# Nanobody variants against an HTH gntR-type domain-containing protein

The target was an HTH gntR-type domain-containing protein from Actinomycetes.

Target sequence: MRNVVLVEVDRFDPTPIYQQVAAIIREQIKSGGLQPRDRIPSESEMVRDHGVARDTARQAVAMLRDEGWVITLPQRGSFVADKENWPAED

Starting nanobody, numbered sequentially along the chain: EVQLVESGGGLVQPGGSLTLSCAASGFTFSKNVMAWYRQAPGKKRELVAFIWGSGAPRYMDSVKGRFTISRDNAKNSVYLQMNSLRAEDTAVYYCAAFNNGKAPPSWGQGTLVTVSS

All structures and binding effects described here were computed, not measured.

## G53R

The first mutation put arginine in place of Gly53, a binder CDR2 residue that only grazed the target's Asp82. G53R was expected to lower affinity, so the starting design was kept. The variant could not be placed reliably, perhaps because this turn needed glycine's small size or flexibility.

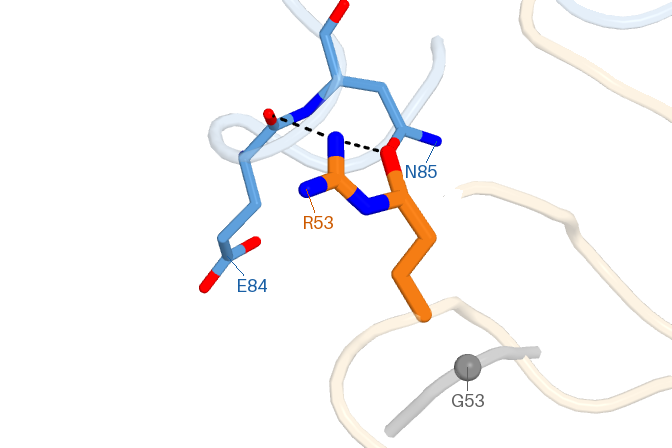
G53R near target Glu84 and Asn85, with the old residue gray, the new one orange and target residues blue. Here and below, any dashes link polar atoms that lie close in one sampled model; the text follows the consensus of the predictions, so the two can differ.

## F98I

In CDR3, Phe98 lay against target Thr72, Leu73 and Pro74. With isoleucine there, the nanobody was predicted to bind better, and this became the best design so far. Ile98 met target Ile71 and Leu73, while binder Leu47, Lys102 and Pro105 gained contacts with Leu73, Asp66 and Pro74, respectively. A compact, branched side chain probably let the surrounding surfaces settle closer.

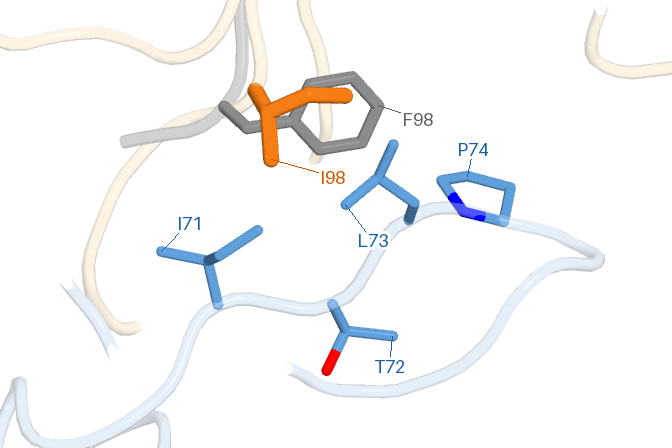
F98I beside target Ile71, Thr72, Leu73 and Pro74.

## W52F

Trp52 in CDR2, which rested on target Arg37, Ile71 and Phe79, was reduced to phenylalanine. Predicted affinity was maintained, and the mutation was not carried forward. Phe52 kept Arg37 and Phe79 and reached Asp82, to which binder Gly53 and Ser54 now hydrogen-bonded. Those gains may have offset the loss of Ile71 contact by both residue 52 and Ile98.

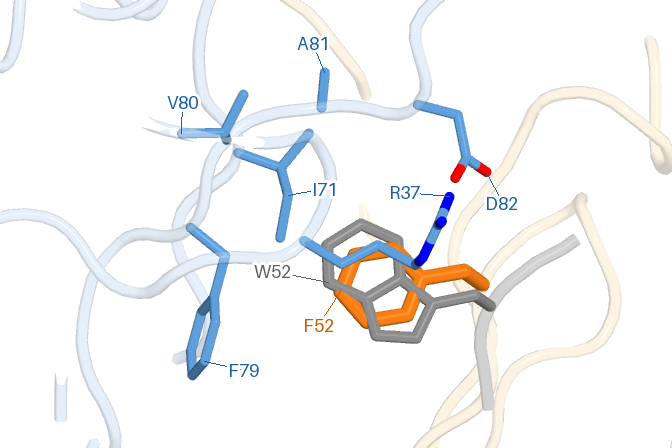
W52F among target Arg37, Ile71, Phe79 and Asp82.

## K31F

Phenylalanine replaced CDR1 Lys31, whose backbone hydrogen-bonded to target Asn85. Computed affinity fell below that of the best design so far. The backbone bond survived, so the contacts did not explain the loss.

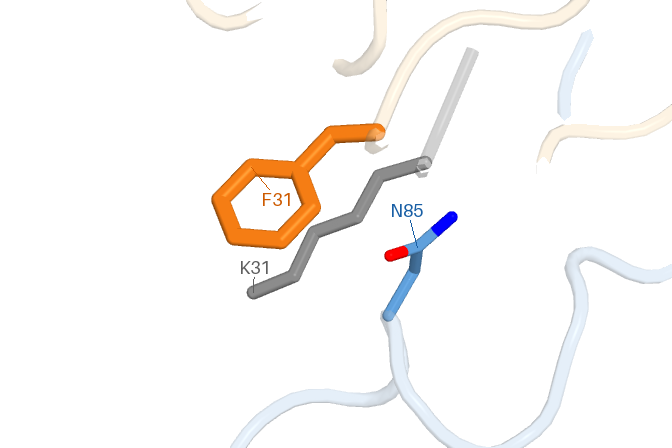
K31F next to target Asn85.

## N100K

Asn100 in CDR3, in glancing contact with target Ile71 and Asn85, became lysine. The modelled complex held as well as before, and asparagine stayed. Lys100 found no stable partner, though the backbone of binder Lys102 gained a hydrogen bond to target Asp66. There had apparently been little to lose.

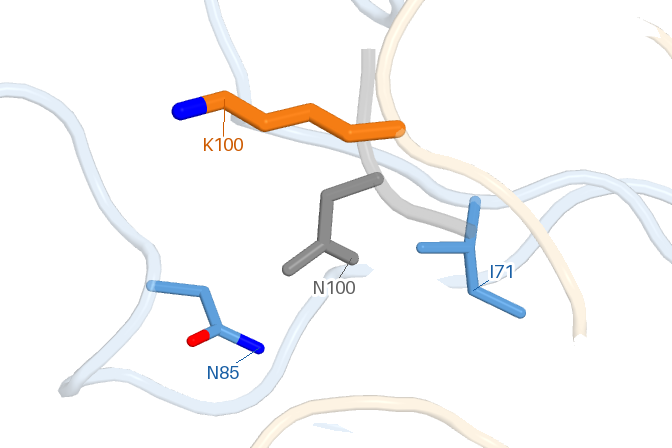
N100K with target Ile71 and Asn85.

## I98M

Methionine was substituted for binder Ile98, which sat on target Ile71 and Leu73. The prediction was a large loss of affinity. No reliable binding arrangement emerged. Methionine is hydrophobic too, so its longer, unbranched shape was the likelier problem.

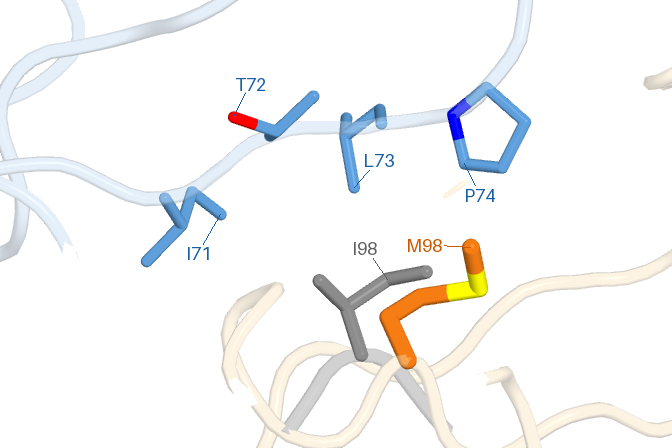
I98M alongside target Ile71 through Pro74.

## I98R

The same isoleucine, facing target Ile71 and Leu73, was next changed to arginine. This was expected to lower affinity sharply. The binding geometry was uncertain, but setting a long, charged side chain against two aliphatic residues would plausibly cost both fit and hydration.

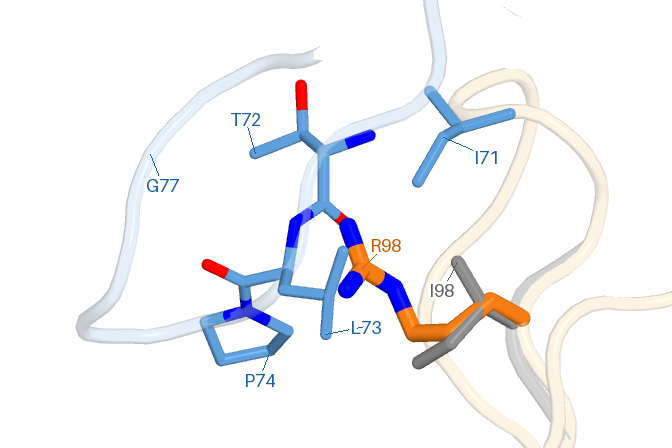
I98R laid onto the earlier design's pose, near target Ile71 through Pro74 and Gly77.

## K102H

Lys102 in CDR3 leaned on Asp66 in a target helix. A histidine variant was predicted to bind about as well as the best design so far and was not adopted. His102 kept the contact and added a hydrogen bond to Asp66, which may merely have compensated for giving up lysine's charge.

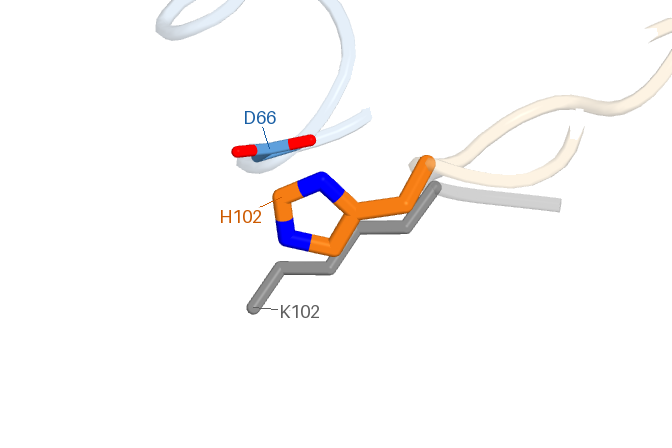
K102H beside target Asp66.

## W52L

Leucine replaced the binder's Trp52, removing the ring that spanned target Arg37, Ile71 and Phe79. Predicted affinity decreased greatly. The variant had no convincing docked position. Since phenylalanine had been tolerated, the site seemed to need a flat aromatic face as well as hydrophobicity.

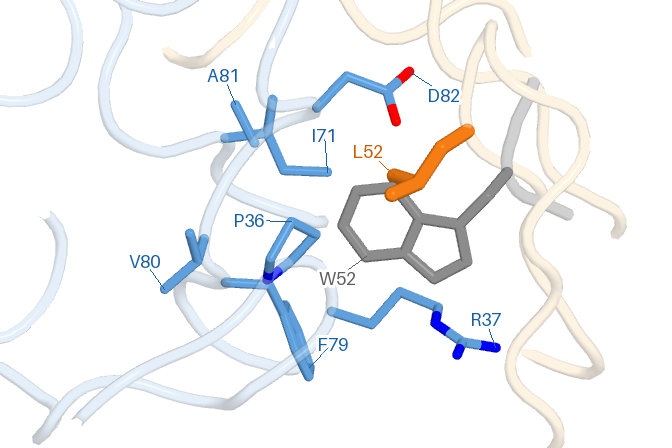
W52L with target Arg37, Ile71, Phe79 and their neighbors.

## N99P

Asn99 in CDR3, which had no lasting contact with the target, was mutated to proline. Computed affinity stood above that of the best design so far, and N99P was carried forward with F98I. Pro99 only brushed target Ile71, but framework Trp107 gained contact with target Pro74, while binder Leu47 let go of Leu73. Proline restricts the backbone, so the benefit probably came through the shape of the loop.

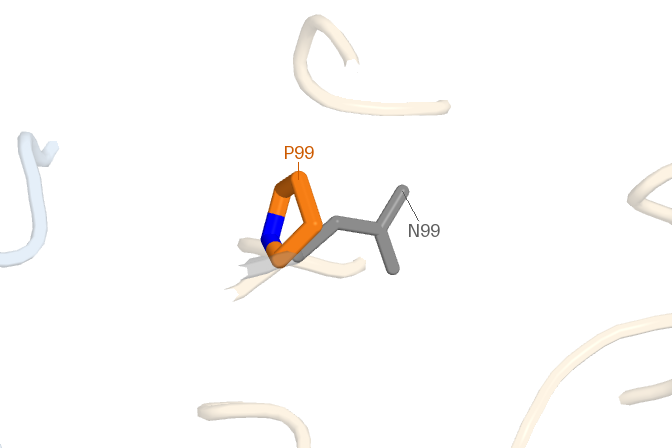
N99P, with no target residue close enough to be drawn.

## S54D

Ser54 in CDR2, by then hydrogen-bonded to target Asp82, became aspartate. The modelled complex strengthened, and S54D joined F98I and N99P in the best design so far. Asp54 formed a salt bridge with target Arg37. That charge pairing appeared to outweigh the loss of the serine's bond and of a backbone hydrogen bond between binder Gly101 and target Arg65.

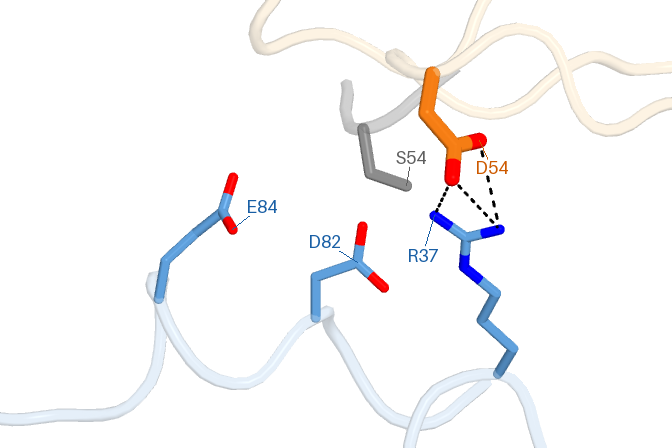
S54D near target Arg37, Asp82 and Glu84.

## N100L

In this background, binder Asn100 both touched and hydrogen-bonded to target Asn85. For its replacement by leucine, the prediction was essentially no change in affinity, and asparagine was retained. Leu100 still lay against Asn85 without the hydrogen bond, suggesting that the bond was worth little.

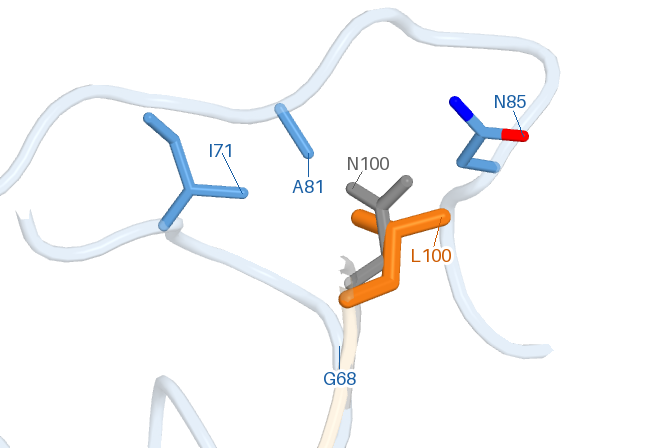
N100L among target Gly68, Ile71, Ala81 and Asn85.

## A56I

Ala56 in CDR2, just within reach of target Arg37, was enlarged to isoleucine. The mutation was expected to leave affinity intact and was set aside. Ile56 made the same marginal contact, so its extra bulk probably went unused.

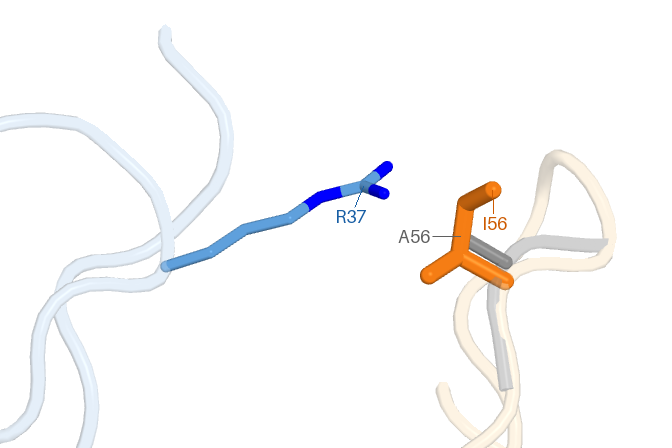
A56I next to target Arg37.

## R58H

Histidine replaced Arg58, a CDR2 residue that skimmed target Arg37 and Phe79. The variant was predicted to bind about as well as the best design so far, which stayed in place. His58 lightly touched target Arg76 instead, as might be expected of a position on the rim of the interface.

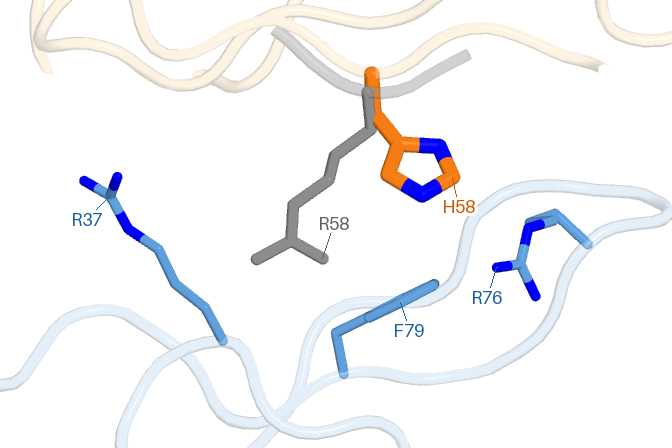
R58H with target Arg37, Arg76 and Phe79.

## W52E

Binder Trp52, still covering target Arg37, Ile71 and Phe79, was changed to glutamate. Predicted affinity decreased steeply, and the complex could not be modelled with confidence. Any attraction to Arg37 presumably failed to make up for losing the aromatic ring and bringing a charge up to Ile71 and Phe79.

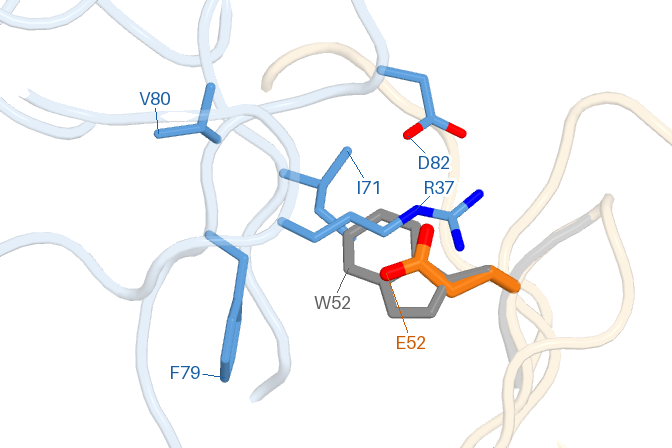
W52E laid onto the earlier design's pose, near target Arg37, Ile71, Phe79 and Asp82.

## N100H

Histidine was tried in place of binder Asn100, the hydrogen-bonding partner of target Asn85. Computed affinity was level with that of the best design so far, and the mutation was not kept. His100 preserved the interactions with Asn85 and added contact with target Ile71, apparently too little to matter.

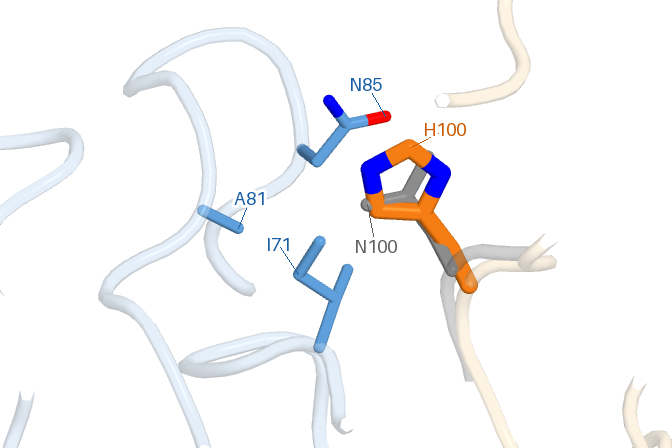
N100H beside target Ile71, Ala81 and Asn85.

## N100Y

The same asparagine, paired with target Asn85, then became tyrosine. The modelled complex remained about as stable, so Asn100 again stayed. Tyr100 spread across target Ile71, Ala81 and Asn85 but made no hydrogen bond. With lysine, leucine and histidine also neutral, this position seemed to contribute little whatever it touched.

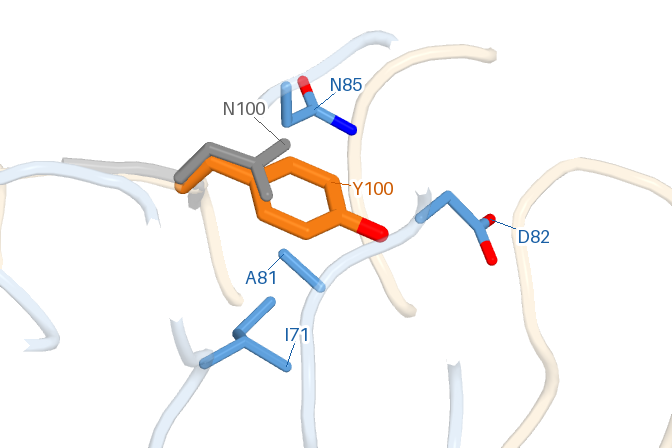
N100Y among target Ile71, Ala81, Asp82 and Asn85.

## I98V

Binder Ile98, in contact with target Ile71 and Leu73, was shortened to valine. No real change in affinity was predicted, and isoleucine was retained. Val98 reached both of the same residues, suggesting that the shared beta-branched, nonpolar shape mattered more than the extra carbon.

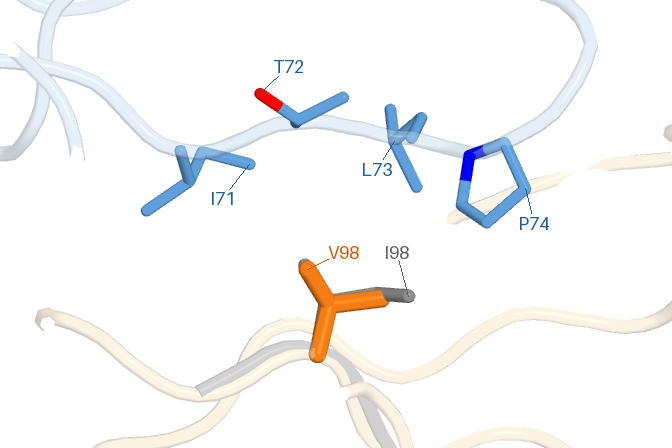
I98V facing target Ile71 through Pro74.

## I98N

Asparagine replaced binder Ile98 opposite target Ile71 and Leu73. I98N was expected to lower affinity severely and was dropped. Asn98 made only faint contact with target Thr72, and binder Val33, Phe50 and Met60 lost their hold on Ile71, Phe79 and Arg76, respectively. Although the backbone of binder Arg45 gained a hydrogen bond to target Gln75, a polar amide on this hydrophobic patch seemed to loosen the wider interface.

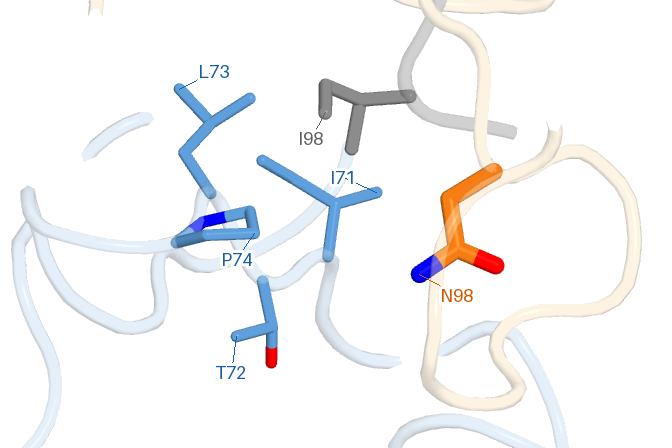
I98N near target Ile71, Thr72, Leu73 and Pro74.

## The final design and what the target wants

The best design overall carried F98I, N99P and S54D. It had a confidently modelled interface and was predicted to bind far better than the starting nanobody.

Final sequence: EVQLVESGGGLVQPGGSLTLSCAASGFTFSKNVMAWYRQAPGKKRELVAFIWGDGAPRYMDSVKGRFTISRDNAKNSVYLQMNSLRAEDTAVYYCAAIPNGKAPPSWGQGTLVTVSS

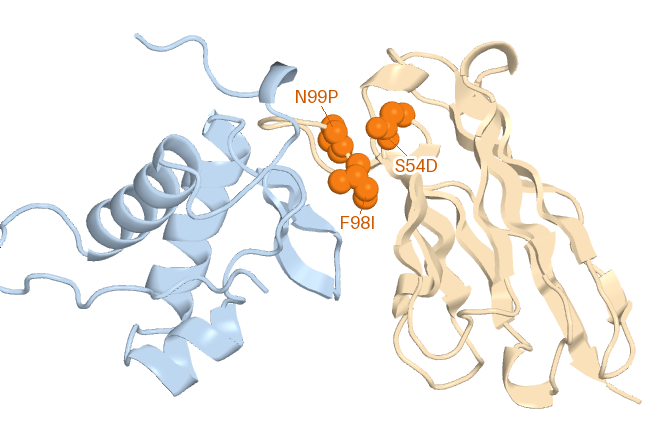
The whole final complex, with the target pale blue, the binder pale orange and the side chains that differ from the start as orange spheres.

The predictions favored a binder that covered the target's hydrophobic strand residues Ile71, Leu73 and Phe79 with closely fitting side chains. Binder position 98 did best with a compact, beta-branched hydrophobe, either isoleucine or valine. Position 52 called for an aromatic ring, tryptophan or phenylalanine, against target Arg37 and Phe79. Aspartate at 54, paired with Arg37, and proline at 99, probably shaping CDR3, each added predicted affinity.

Around these, binder Val33 and Phe50 covered the same strands, Tyr37, Pro105 and Trp107 met target Pro74, and Leu47 and Met60 met target Arg76, though none of these binder residues was varied. Positions 56, 58, 100 and 102 tolerated the mutations tried without benefit, even where contacts were added.

The predictions argued most strongly against methionine, arginine or asparagine at 98 and against leucine or glutamate at 52. Phenylalanine at 98 or 31 and arginine at 53 were also disfavored.